Biochemist: The target is a phosphohydrolase from Rhizobiaceae.

Target sequence: MSTILINTGRRVDPFNLMDYSFTAEELLKPLAKLCRYTGHTSRFYSVAEHTVHLINAVPMHLKRAVALHDLNEGLTNDLPRPFKQRLPDYVAFENSVQQHIFRLFDEPWENMAAIAEYDYRICADEMAQLFDEPYILPDAEPLGVHIIGWEWQVAETKLRNSFKFLGLL

Starting minibinder: SFADEVFENGGQKGAIKKVEEFIKMAEEMNNEKLKKMLEELKKLMEAGDNLFAIFDLIDEIQEYLEEEGLAQ

Folding the sequences together gives this model.
């Protein structure tokens, strides 16, 4: 199959995603149903919840970049970093999709680098709270976020409201 | 809903303008409780550094409007 069906009924070529204009609504909805950590957490924890917590934790001028930073996963799913390290073409493709999304929403690509520290540090909060044996991420000061494990409907609503406040919807 | 009206034109600045309109309506109605909640919401939106507080207050205002028969 050379195309994938997305939630608006469109079929898109997964190898030419940069040929399409996506709405924020199309890309945010899957995030509420995508598990972080490949579902190994002690309870359901979505990419959408991760994004909402991170939006709230960063300074105002970085909130749009955070909102956009994982939207590509609504198309490509979340692949763990060790696998990506063995797949440089996939990483290059993923970066191209991310840059395309930033361009669609007029967000400066350089802000992706600025949010990287926050994205790493929230993992300290997540790993400490979402596993039966908490993991202390070395060399990362946690952001101090309380992780909830929202059901997907709640995560979707909070993410959508965040996007509306940020002018992305 | 209240959230839908506040975010009708999108973005922080558009939301603040809508809230200012609701503040004037609350003043015209002599509804001091609603006015105070809306003024607090405006302050939170201007700061923009606590989105949970913004959305929690939006929900509180919606609940108040429903209790008072003012919801549309």
């Amino acid at each position: 199959m050379s195309t994938i069906l997305i939630n608006t009924g469109r079929r898109v070529d997964p190898f030419n995603l940069m040929d399409y204009s996506f709405t924020a609504e199309e890309l945010l909805k899957p995030l509420a149903k995508l598990c972080r950590y490949t579902g190994h957490t002690s309870r359901f924890y979505s990419v959408a919840e991760h994004t909402v917590h991170l939006i709230n934790a960063v300074p105002m001028h970085l909130k749009r970049a955070v909102a956009l930073h994982d939207l590509n996963e609504g198309l490509t799913n979340d692949l763990p970093r060790p696998f990506k390290q063995r797949l440089p073409d996939y990483v290059a493709f993923e970066n191209s999709v991310q840059q395309h999304i930033f361009r669609l929403f007029d967000e400066p690509w350089e802000n992706m680098a600025a949010i990287a520290e926050y994205d790493y540090r929230i993992c300290a909060d997540e790993m400490a709270q979402l596993f039966d044996e908490p993991y202390i991420l070395p060399d990362a000061e946690p952001l101090g976020v309380h992780i909830i494990g929202w059901e997907w409907q709640v995560a979707e609503t909070k993410l959508r409201n965040s996007f509306k406040f940020l002018g992305l919807l | 809903s209240f959230a839908d009206e506040v975010f009708e034109n999108g973005g922080q600045k558009g939301a603040i303008k809508k809230v200012e309109e609701f503040i004037k309506m609350a003043e015209e109605m002599n509804n001091e409780k609603l006015k105070k909640m809306l003024e607090e919401l405006k302050k939170l939106m201007e700061a923009g550094d606590n989105l949970f507080a913004i959305f929690d207050l939006i929900d509180e205002i919606q609940e108040y409007l429903e209790e008072e028969g003012l919801a549309q």

Structural biologist: All structures and binding effects here are computed, not measured.

Biochemist: In the first round, binder Phe55, in helix 4, rests against target Asn161, Ser162 and Phe165. Might the F55L variant be expected to bind more poorly?

Structural biologist: No; binding should be similar. Leucine trades target Ser162 and Phe165 for Lys158, perhaps an even exchange. The starting design remains the template for further substitutions.

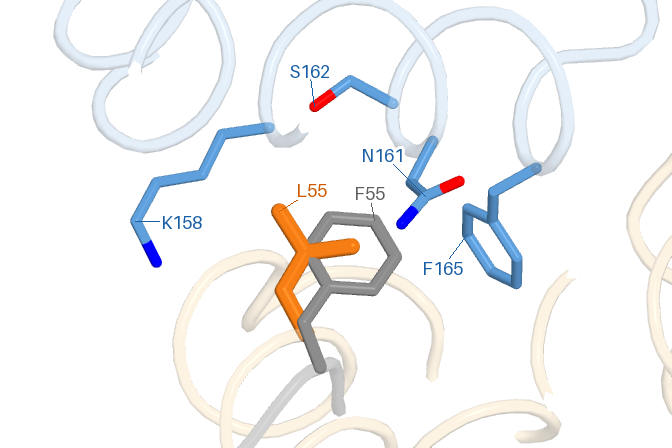
F55L near target Lys158, Asn161, Ser162 and Phe165, with the old side chain gray, the new one orange and target residues blue. Only one of the repeated predictions is pictured each time, with dashes for its possible hydrogen bonds; the text counts only contacts that most of the models share.

Biochemist: The binder's loop residue Gly11 forms a backbone-to-backbone hydrogen bond with target Lys164. Is G11T harmful or helpful to the complex?

Structural biologist: Very harmful, by prediction. No reliable binding arrangement emerges. Glycine may allow a backbone shape that branched threonine resists.

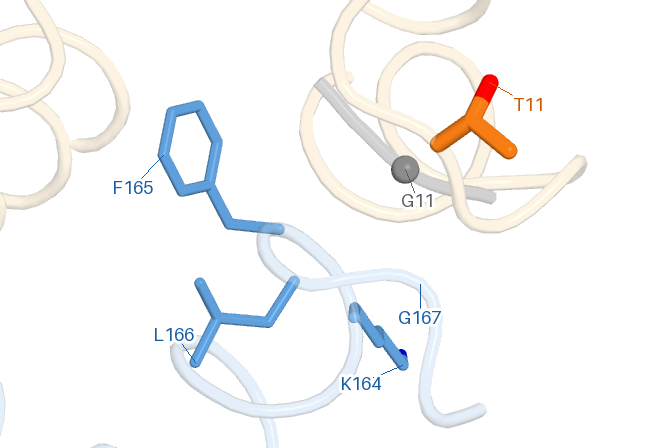
G11T overlaid on the earlier design's pose, near target Lys164, Phe165 and Gly167.

Biochemist: Binder Gly48, in the loop before helix 4, grazes target Met60, Lys63 and Phe165. How would G48I change the interaction?

Structural biologist: It would be expected to weaken it greatly. The binder's placement becomes uncertain, possibly because isoleucine crowds or strains the turn.

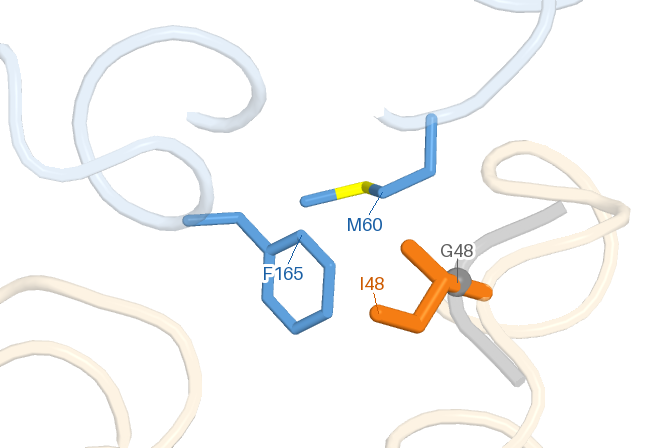
G48I near target Met60 and Phe165.

Biochemist: Would G11K, replacing the glycine bonded to target Lys164, help or hurt?

Structural biologist: Hurt badly, the prediction says, again without a trustworthy pose. Lysine is unbranched, so the trouble probably lies in losing glycine itself.

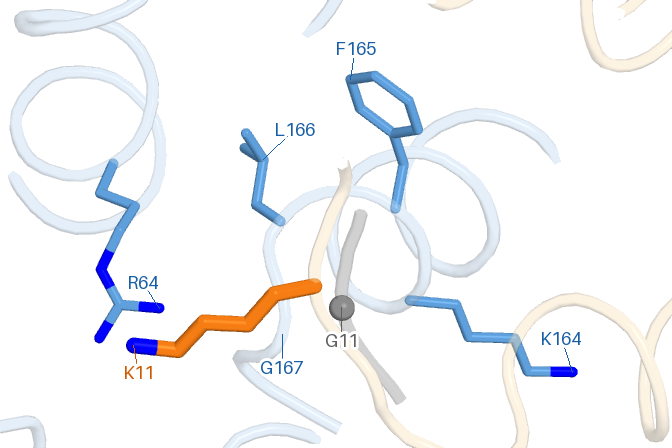
G11K near target Arg64, Lys164 and Phe165.

Biochemist: Back to binder Phe55, against target Asn161, Ser162 and Phe165. Might F55M be expected to bind more poorly?

Structural biologist: Yes, poorer binding is expected. Methionine keeps only Asn161, without reaching Lys158 as leucine does. Its flexible chain may fill this spot less well.

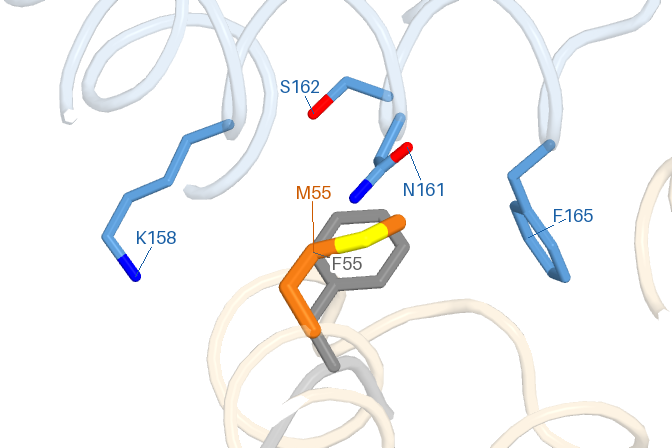
F55M near target Lys158, Asn161, Ser162 and Phe165.

Biochemist: Binder Phe52, early in helix 4, lies against target Val52, Asn56 and Trp150. Is F52I harmful or helpful?

Structural biologist: Helpful, in the model. Isoleucine gives up Trp150 but keeps the others and adds a backbone hydrogen bond to Asn56. Binder Asn50 also bonds to Asn56, and binder Asp49 to target Lys63 through a backbone hydrogen bond. A smaller side chain may let this region settle better. This becomes the template.

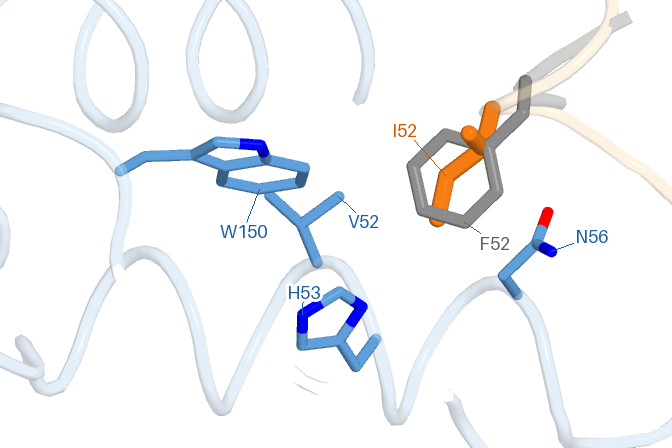
F52I near target Val52, His53, Asn56 and Trp150.

Biochemist: Binder Gly11, Asp49 and Asn50 now hydrogen-bond to target Lys164, Lys63 and Asn56, respectively. How would G11R, D49S and N50K together change the interaction?

Structural biologist: They should weaken it severely, and no dependable pose appears. Losing Gly11 could suffice, but the substitutions can't be separated.

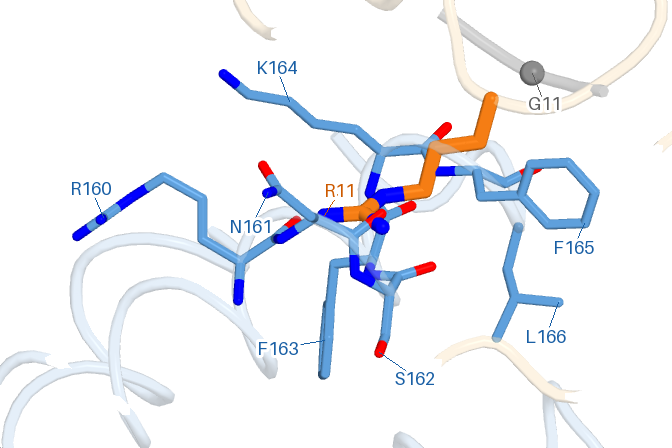
G11R overlaid on the earlier design's pose, near target Asn161, Lys164 and Phe165.

Biochemist: In this template, binder Phe55 touches target Asn161 and Ser162. Would F55L help or hurt now?

Structural biologist: It should help. Leucine meets target Lys158 and Asn161, binder Leu51 reaches target Ile55, and binder Asp59 forms a salt bridge with Lys158, although binder Asn50 loses its hydrogen bond. The formerly neutral substitution may benefit from how Ile52 seats the helix. The template now carries F52I and F55L.

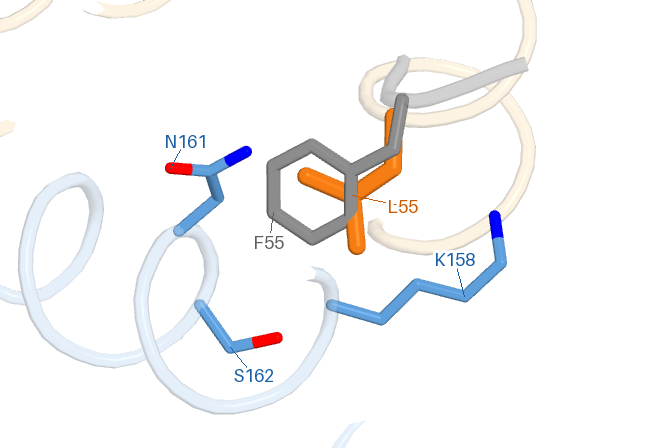
F55L near target Lys158, Asn161 and Ser162.

Biochemist: Binder Gly11 still bonds to target Lys164. Might G11T be expected to bind more poorly in this background?

Structural biologist: Yes, much poorer binding is expected. Threonine makes no lasting target contact, binder Gln12 loses its backbone bond and packing with target Phe165, and binder Phe7 leaves target Asn161. The disturbance appears to spread along the loop.

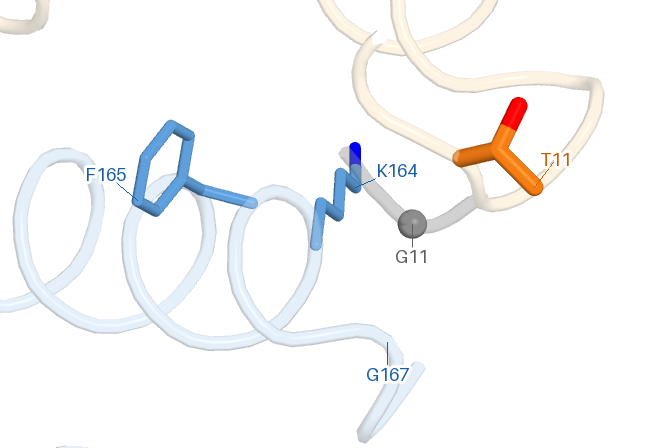
G11T near target Lys164, Phe165 and Gly167.

Biochemist: Binder Gly10 brushes target Lys164 and Leu169, binder Gln12 has that grip on Phe165, and binder Asp56 pairs with target Lys158. Is combining G10W, Q12F and D56A harmful or helpful?

Structural biologist: Predicted to be very harmful, with no convincing placement. Aromatics flanking Gly11 might distort the loop, and alanine cannot form a salt bridge, but no single cause is isolated.

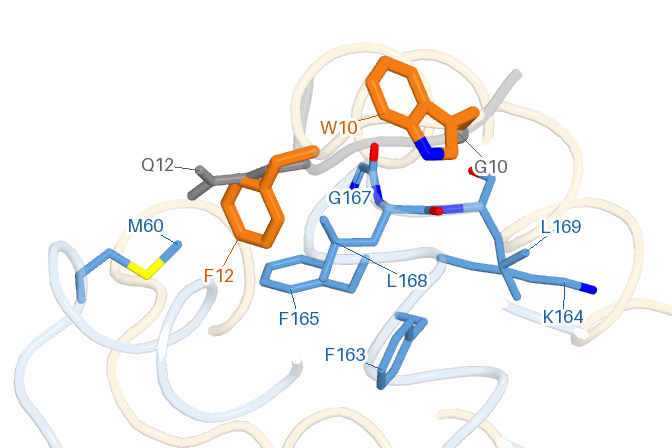
G10W and Q12F overlaid on the earlier design's pose, near target Lys164, Phe165 and Leu169.

Biochemist: Binder Asn50, just before helix 4, now only skims target Asn56. How would N50P change the interaction?

Structural biologist: It would weaken it sharply, by prediction. Proline also just skims Asn56, while binder Leu51 loses target Ser162 and binder Asp49 swaps its backbone bond to target Lys63 for a salt bridge. Asparagine often caps the start of a helix, a role proline would fill poorly.

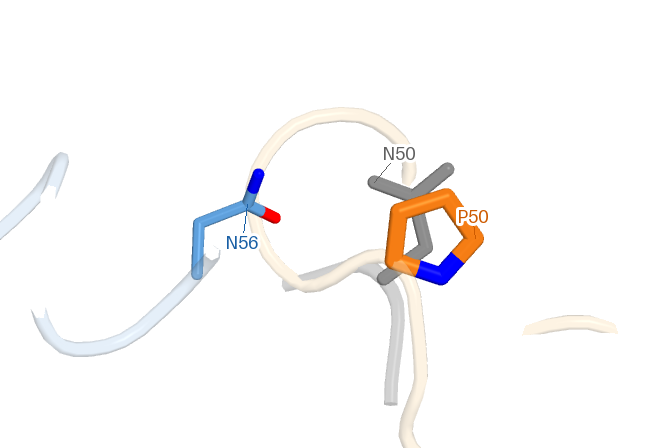
N50P beside target Asn56.

Biochemist: Binder Phe7, in helix 1, contacts target Asn161, Lys164 and Phe165; binder Asn50 grazes target Asn56; and binder Asp59 pairs with target Lys158. Would F7I, N50L and D59E together help or hurt?

Structural biologist: They should hurt considerably. Ile7 loses Phe165, Leu50 stays marginal, Glu59 hardly reaches Lys158, and binder Gly11 loses its backbone bond. Any of these substitutions might be responsible.

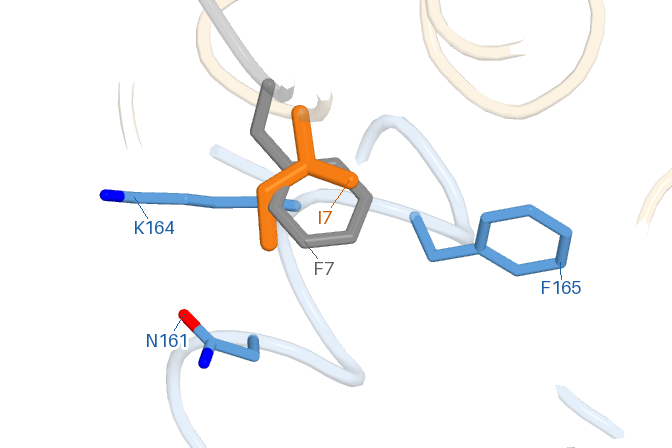
F7I near target Asn161, Lys164 and Phe165.

Biochemist: Binder Ile52 nestles against target Asn56 and makes a backbone hydrogen bond to it. Might I52A be expected to bind more poorly?

Structural biologist: Yes, poorer binding is expected. The bond survives but the packing goes, as does binder Leu51's contact with target Ile55. Alanine seems too small where phenylalanine may be too bulky.

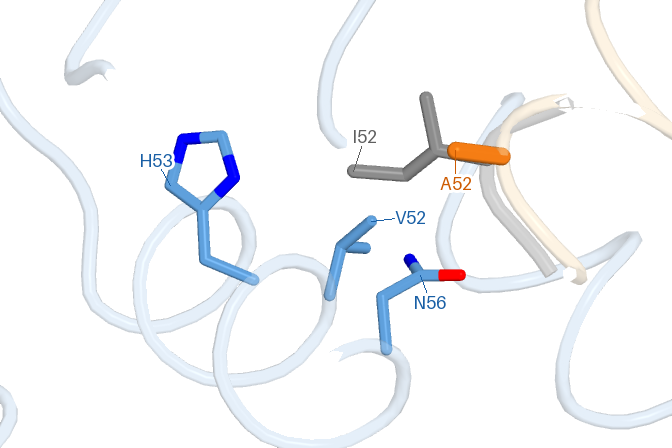
I52A near target Val52, His53 and Asn56.

Biochemist: Is N50T, at the binder asparagine that skims target Asn56, harmful or helpful?

Structural biologist: Harmful in the model, though less so than proline. Threonine stays peripheral, and binder Ile52 even gains target His53, so the contacts don't explain the loss. Asparagine may simply shape this loop better.

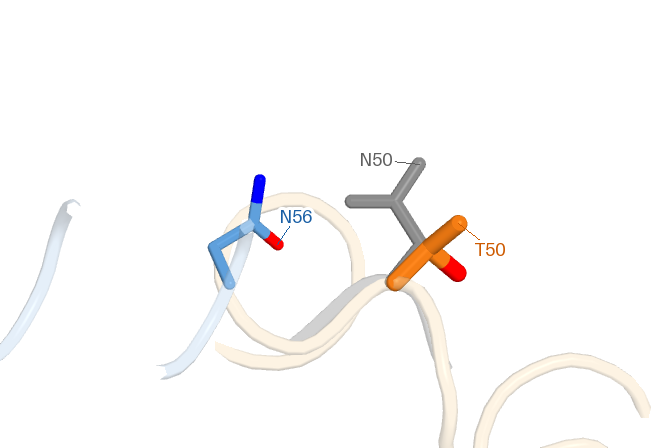
N50T beside target Asn56.

Biochemist: Binder Lys18 in helix 2 and Ala47 in a loop have no lasting target contacts. Binder Leu51 touches target Ile55, Ser162 and Phe165, with a backbone bond to Asn56. How would K18N, A47P and L51V change the interaction?

Structural biologist: They are predicted to strengthen it. Val51 keeps leucine's contacts and adds target Lys63, Pro47 brushes target Met60, and Asn18 stays off the interface. Binder Asn50 regains its bond to Asn56, and binder Ile52 reaches target His53. Valine may fit more snugly, or proline may steady the loop, but the credit belongs to the set. It becomes the template.

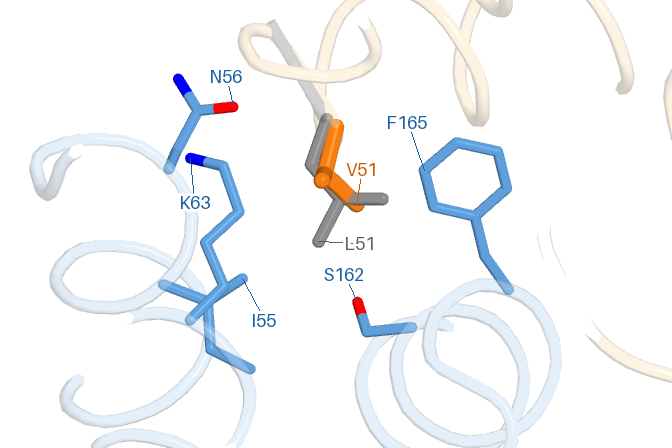
L51V near target Ile55, Asn56, Lys63, Ser162 and Phe165.

Biochemist: Which design is best overall?

Structural biologist: That one, carrying K18N, A47P, L51V, F52I and F55L. It is predicted to bind far better than the starting design, with a confidently modelled interface.

Final sequence: SFADEVFENGGQKGAIKNVEEFIKMAEEMNNEKLKKMLEELKKLMEPGDNVIAILDLIDEIQEYLEEEGLAQ

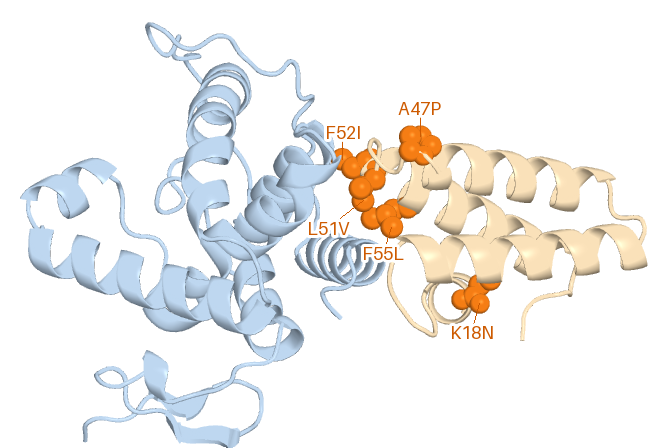
The final complex, with the target pale blue, the binder pale orange and side chains that differ from the start as orange spheres.

Biochemist: What does this target want from a binder?

Structural biologist: The predictions favor surrounding target Phe165 with binder Phe7, Gln12, Met45, Val51 and Ile54, while the backbones of binder Gly11 and Gln12 bond to target Lys164 and Phe165. Along helix 4, they favor medium, branched hydrophobic side chains: Val51, Ile52 by target Val52, His53 and Asn56, and Leu55 by target Lys158 and Asn161.

Polar contacts complete the modelled interface. Binder Asp4 and Asp56 pair with target Lys164 and Lys158, and binder Asp49 and Asn50 hydrogen-bond to target Lys63 and Asn56.

The predictions argue against replacing binder Gly11 or Asn50, and against isoleucine at 48, alanine at 52 or methionine at 55. Even loop residues that scarcely touch the target can matter, probably by positioning those that do.